Q: Which surface of the target does this nanobody cover? The target is a putative nucleotidyltransferase from Bacillaceae.

Target sequence: MSEDTVIQQIISLLESCQGVNEAYLFGSRSNGTAGEHSDYDIAIKTNGISDKEFNLLAVQVQEDINTLHKIDFIHLNTLNNPVLLGNIINKGTLLYKKFA

Starting nanobody: DVQLVESGGGLVQAGGSLRLSCAASGFSFDILAMYWGRQAPGKGREWVSGINWGSGSIAYASSVKGRFTISRDNAKNTLYLQMNNLKPEDTALYYCARTEGGGTLYDYWGQGTQVTVSS

A model of the two together, with the target as the first chain:
């Protein structure tokens, strides 16, 4: 199955999640350097979700997606790396955004 | 100054097609991710599709997947949205946008182009 199918499954699940405001694909699959076995790097911005709740969400999404690839989730709200934050937001691929 | 100017909207019957354009200026368009959003009458804004800086990664909202195609021409600083098999629920003001890097995400948006799909 194509990378597009995995990405669309992620989008569909996030559309039904409460408290997910934004999601970005970043890393090798966003910048075109991914190999067939590369992980999916997903950054998520939330509202009203603790890190504990975020980790539960990440586990649930990984289990619900029909893929053998690892999906690596980053909680943007607690990311303490301004350079990485800028790269994700400015150069990554917006996968989902809930507007206020 | 950052400018995003959308065009290509109009009135179309259900099942029809439109191609939207977004002309960008005042920033380094060719190294930044972009997206399309829309706002239907009386509703909040909705994300439609995103594309990375190089067109290597593209995503669509579930409601438009398979009908809409996002693309960009970095040499012309222009973002596109090809909309096929349009439905009345696609009626909205469509705007292109870029995300703003920083702690609070205050996106730059164009003024939008109206798409009206009659049944």
């Amino acid at each position: 199955m194509s990378e597009d199918t995995v990405i669309q499954q992620i989008i569909s699940l996030l559309e039904s999640c409460q408290g997910v405001n934004e999601a970005y694909l970043f890393g090798s699959r966003s910048n075109g350097t991914a190999g067939e076995h590369s992980d999916y790097d997903i950054a998520i911005k939330t509202n009203g979700i603790s890190d504990k709740e975020f980790n539960l969400l990440a586990v649930q999404v990984q289990e619900d997606i029909n893929t053998l690839h690892k999906i690596d989730f980053i909680h943007l709200n607690t990311l303490n790396n301004p350079v990485l934050l800028g790269n994700i937001i400015n150069k990554g691929t917006l996968l989902y955004k809930k507007f206020a | 100054d950052v400018q995003l100017v959308e065009s290509g909207g109009g009135l179309v019957q259900a099942g029809g097609s439109l191609r939207l354009s977004c002309a960008a200026s005042g920033f380094s368009f060719d190294i930044l991710a972009m997206y399309w959003g829309r706002q239907a009458p009386g509703k909040g804004r909705e994300w439609v599709s995103g594309i990375n800086w190089g067109s290597g990664s593209i995503a669509y909202a579930s409601s438009v997947k398979g009908r809409f195609t996002i693309s960009r021409d970095n040499a012309k600083n222009t973002l596109y949205l090809q909309m096929n098999n349009l439905k009345p629920e696609d009626t909205a003001l469509y705007y292109c946008a870029r995300t703003e890097g920083g702690g609070t995400l205050y996106d730059y948006w164009g003024q939008g182009t109206q798409v009206t799909v009659s049944s």

A: It covers the helix end at target I89 to K91, the following strand and loop through F99, and nearby helical residues including D4, I11 and S30. Numbering is sequential along each chain, with no antibody scheme. All structures and binding effects here are inferred by computation, not observed.

Q: Binder G50 in CDR2 grazes target T93 and L94, and the backbone of G101 in CDR3 hydrogen-bonds to target N90. G50A with G101N: good idea or bad idea?

A: Bad idea; predicted binding drops. No reliable pose emerges to explain why, and neither edit can be blamed alone. The start remains the incumbent, the best design so far.

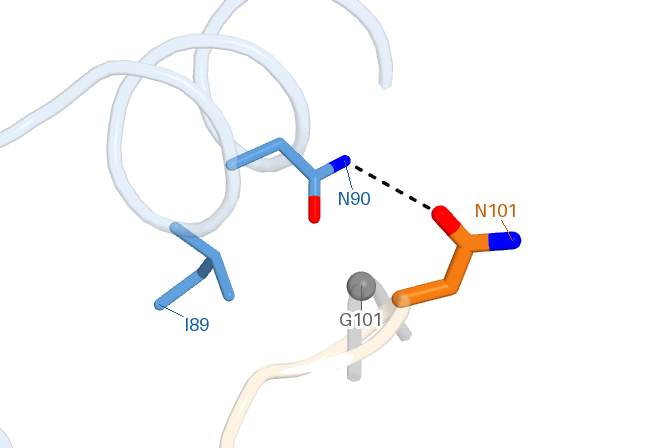
G101N beside target I89 and N90, with the old side chain gray, the new one orange and target residues blue. Dashes in these pictures mark polar contacts in a single prediction; the text follows the consensus of the predictions, so the two can differ.

Q: Could G101K alone, at that same contact with target N90, boost binding?

A: No, binding is expected to stay level, and the incumbent stands. Lysine rests against N90 in place of the hydrogen bond, while binder A33 loses its packing on target K91. The changes may roughly cancel.

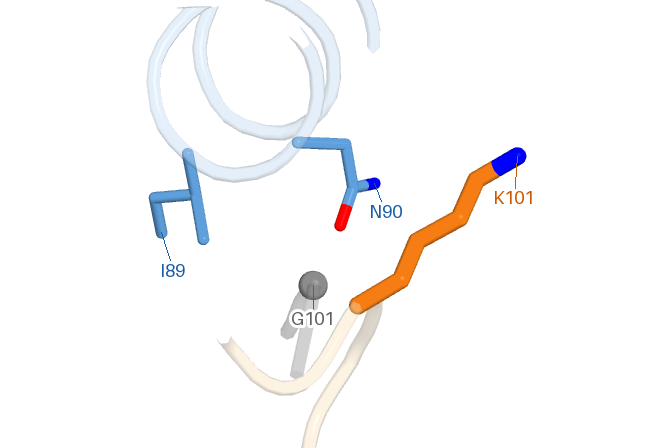
G101K near target I89 and N90.

Q: Binder A33 in CDR1 bonds backbone to backbone with target N90 and lies against K91. Would A33R be a gain or a loss?

A: A large predicted loss, with no dependable pose. Where two backbones sit this close, there is probably no room for arginine.

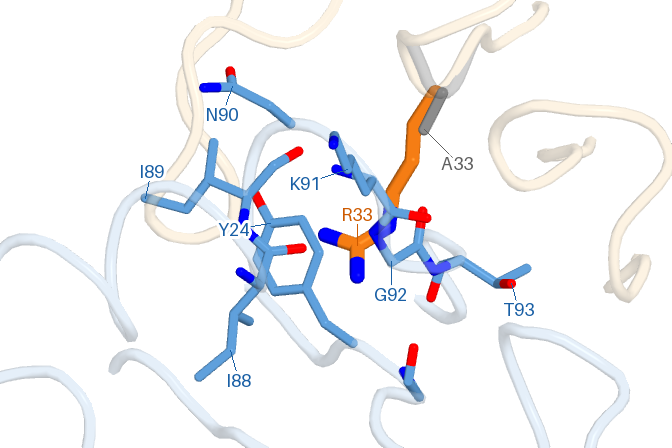
A33R laid onto the earlier design's pose, among target Y24, L25 and I88 to T93.

Q: Binder D107 in CDR3 forms a salt bridge with target K97. Is D107T favourable or unfavourable?

A: Strongly unfavourable in the prediction, and the complex becomes uncertain. Threonine is uncharged, so losing the partner for that lysine is the likely cause.

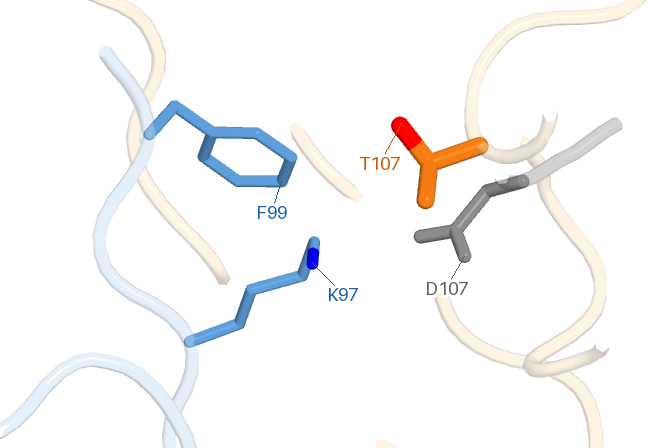
D107T near target K97 and F99.

Q: Binder I31 in CDR1 only brushes target N90 and K91. Would I31D hurt how the binder sticks?

A: No, it is predicted to help, actually. D31 makes a salt bridge to K91 and hydrogen-bonds to it through its own backbone. An acid probably suits the neighbouring lysine better than a hydrocarbon does. This design becomes the incumbent.

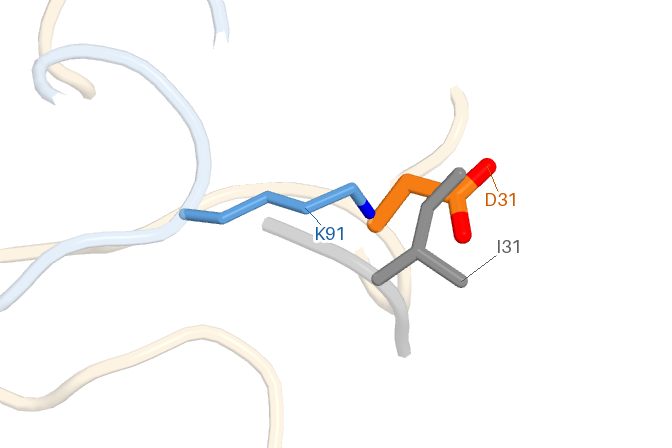
I31D beside target K91.

Q: Binder N52 in CDR2 hydrogen-bonds to the backbone of target S30. T99 in CDR3 does likewise with target I89 and also packs against it. If we make N52L and T99L, do we lose affinity?

A: Yes, predicted affinity falls sharply, leaving no trustworthy pose. Leucine side chains can make neither hydrogen bond, a plausible cause, though the two effects cannot be separated.

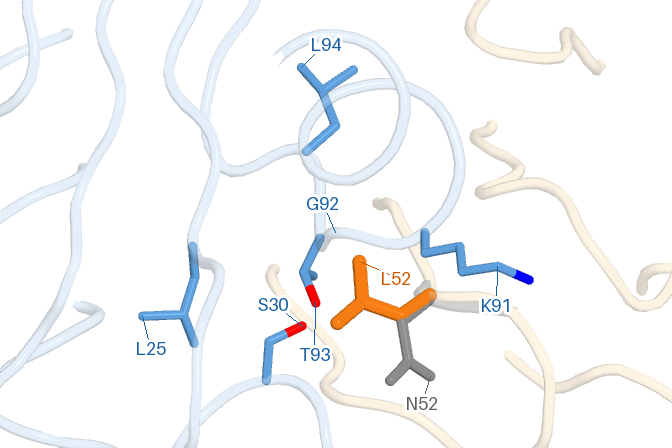
N52L laid onto the earlier design's pose, near target L25, S30 and K91 to L94.

Q: Binder W53 in CDR2 leans on target K91, and G102 in CDR3 skims target L85. W53S with G102T: good idea or bad?

A: Good idea; predicted affinity rises, and both edits join I31D in the incumbent. S53 hardly reaches K91 and T102 has no consistent target contact, so the contacts neither explain the gain nor assign it to one edit.

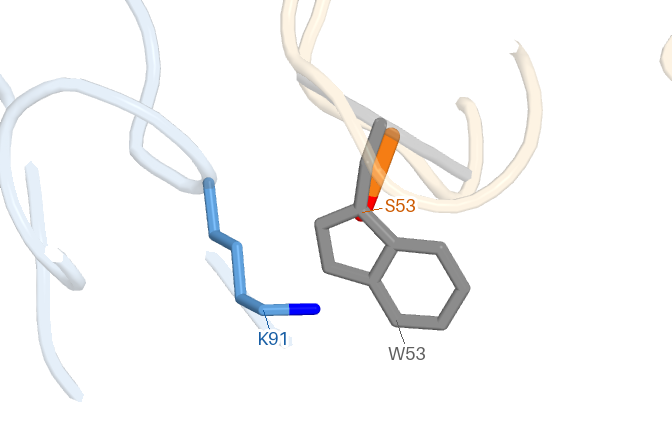
W53S beside target K91.

Q: Binder G101 still has its backbone bond to target N90. Could G101L strengthen binding?

A: No, modelled binding stays about level, so glycine is kept. Leucine settles against target L85 and I89, but the hydrogen bond goes. Hydrophobic contact may just repay that loss.

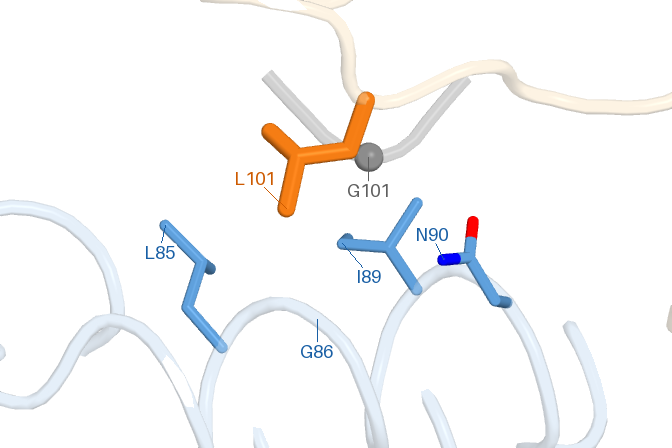
G101L among target L85, G86, I89 and N90.

Q: In the incumbent, binder D31 holds target K91 by its backbone bond alone, and Y35 in CDR1 lies against target L94, K97 and F99. Would D31R with Y35F be a gain or a loss?

A: A predicted loss. F35 keeps the same packing partners, whereas R31 loses the bond and only grazes N90 and K91. A positive charge beside lysine is the likelier problem, but the missing tyrosine hydroxyl could also matter.

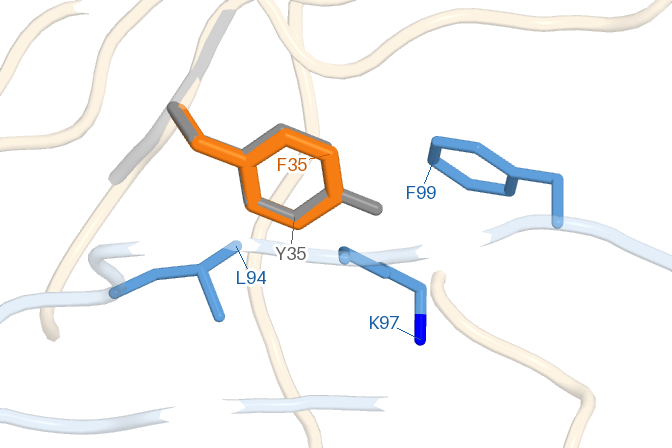
Y35F with target L94, K97 and F99.

Q: D31V with G101L changes the binder residues whose backbones bond to target K91 and N90. Is that favourable or unfavourable?

A: Unfavourable, as computed. Both bonds give way to glancing contacts, and binder K65 loses its salt bridge to target D4. Since G101L alone looks neutral, suspicion falls on D31V, alone or in combination. Valine may suit K91 as poorly as the original isoleucine.

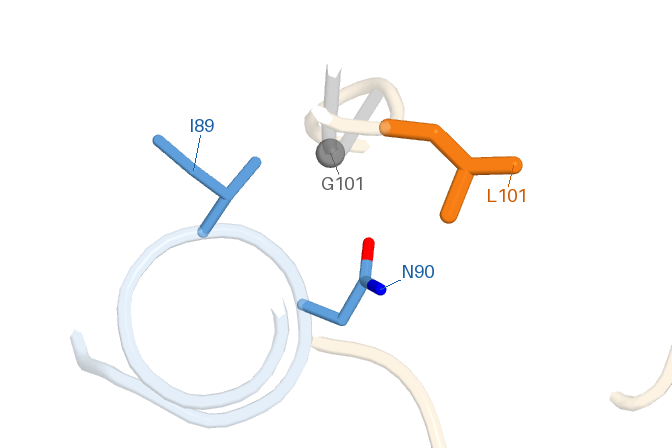
G101L near target I89 and N90.

Q: Binder L32 in CDR1 rests on target N90, and Y35 on target L94, K97 and F99. Would L32T with Y35V hurt?

A: Yes, it is predicted to hurt badly, with no well-defined complex. Both side chains shrink, and valine probably cannot span the patch that the ring covers, but either edit could be responsible.

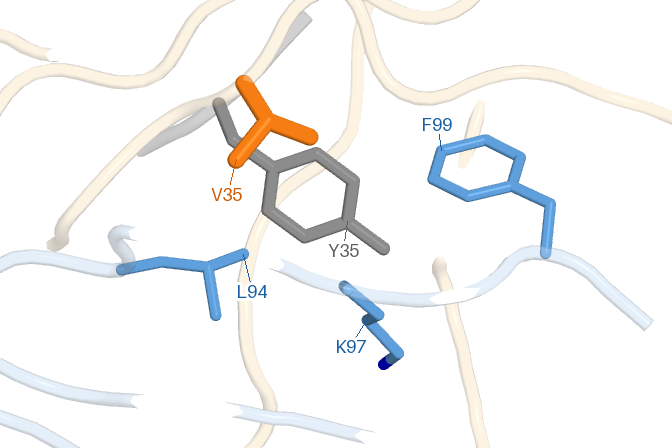
Y35V with target L94, K97 and F99.

Q: Binder T99 bonds to the backbone of target I89, and G101 to N90. If we make T99D and G101L, do we lose affinity?

A: Yes, computed affinity falls steeply, and the binder cannot be placed with confidence. G101L is tolerated alone, which points to T99D, perhaps because it puts a charge against hydrophobic I89.

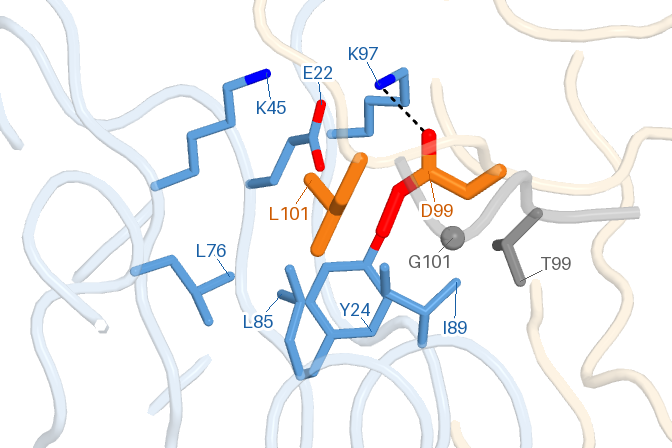
T99D and G101L with target residues including Y24, L85, I89 and K97.

Q: Binder I58 in CDR2 makes only faint contact with target T93. I58T: good idea or bad?

A: Good idea; predicted affinity rises, and this becomes the incumbent. T58 still only skims T93, but binder S53 now packs against target K91 and bonds to it backbone to backbone. The benefit may be indirect, through the way CDR2 sits.

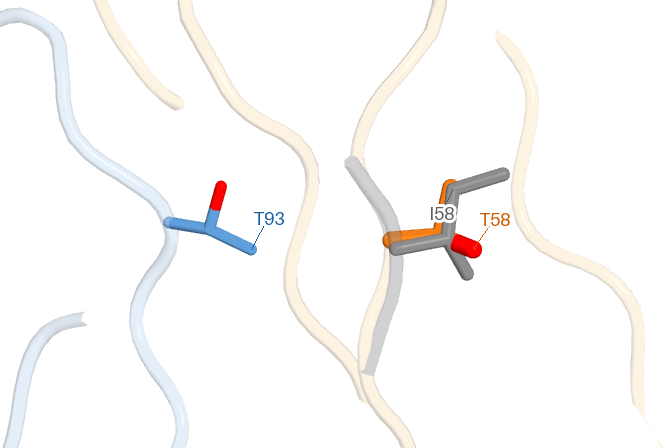
I58T beside target T93.

Q: Binder A33 still pairs with the backbone of target N90 and touches K91. Could A33E boost binding?

A: No, it is predicted to weaken binding greatly, and no credible pose results. With both arginine and glutamate faring poorly here, size is a better explanation than the sign of the charge.

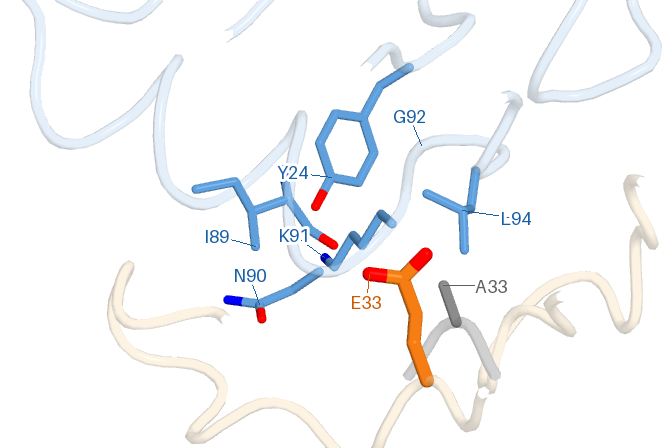
A33E among target Y24, I89 to G92 and L94.

Q: Binder D31 and S53 both bond to target K91 through their backbones, and S53 packs against it too. Would D31Y with S53I be a gain or a loss?

A: A large predicted loss, with the pose unresolved. Two bulkier residues may crowd K91, and the acid is gone, but neither edit is tested alone.

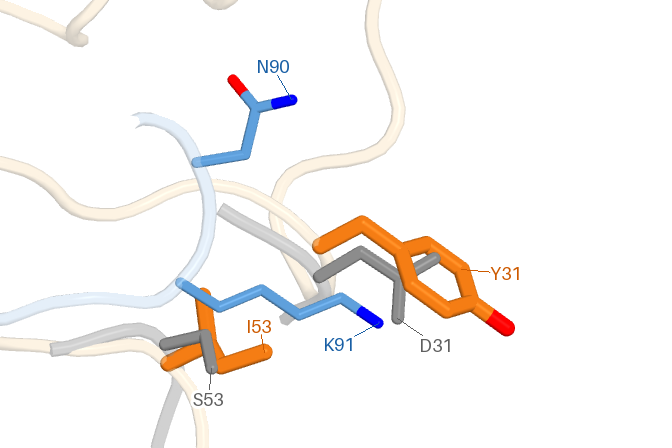
S53I and D31Y near target N90 and K91.

Q: Binder T99 retains its hydrogen bond and packing with target I89. Is T99D by itself favourable or unfavourable?

A: Very unfavourable in the prediction, again without a reliable pose, so the damage does not require G101L. Aspartate probably pays for burying its charge and lacks threonine's hydroxyl to donate a hydrogen bond.

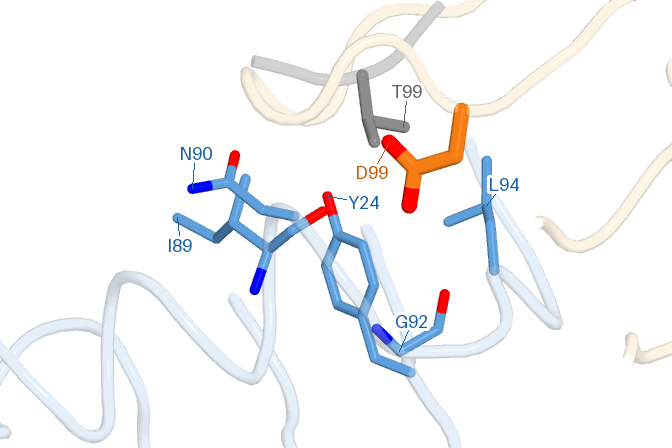
T99D among target Y24, I89, N90, G92 and L94.

Q: Which design ranks best overall?

A: The incumbent carrying I31D, W53S, I58T and G102T. It is predicted to bind far better than the start, with a confidently modelled interface.

Its sequence: DVQLVESGGGLVQAGGSLRLSCAASGFSFDDLAMYWGRQAPGKGREWVSGINSGSGSTAYASSVKGRFTISRDNAKNTLYLQMNNLKPEDTALYYCARTEGTGTLYDYWGQGTQVTVSS

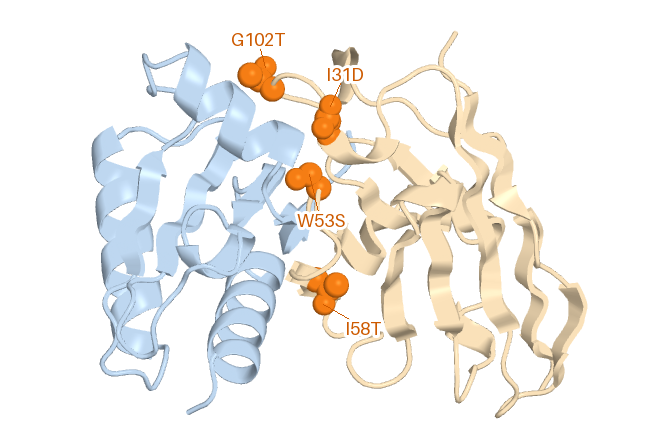
The whole final complex, with the target pale blue, the binder pale orange and side chains that differ from the start as orange spheres.

Q: What does this target want from a binder?

A: The predictions favour a close fit around target I89 to K91, secured largely by hydrogen bonds involving backbone. On the binder, that means aspartate at 31, small alanine at 33 and threonine at 99, with aspartate at 107 to pair with target K97. Threonine at 58 is predicted to help, apparently indirectly. Serine at 53 and threonine at 102 are supported only as a pair, and the case for binder L32, N52 and an aromatic ring at 35 also rests on combined edits.

The binder's framework supplies contacts that no edit tests directly: W47 covers target I11 and L94 to K97, R45 meets F99, S62 bonds to S12 and E15, and K65 pairs with D4.

The predictions disfavour long charged side chains at binder 33, an acid at 99 and removal of the acid at 107, and probably at 31 too. Binder position 101 accepts lysine or leucine, with no expected gain.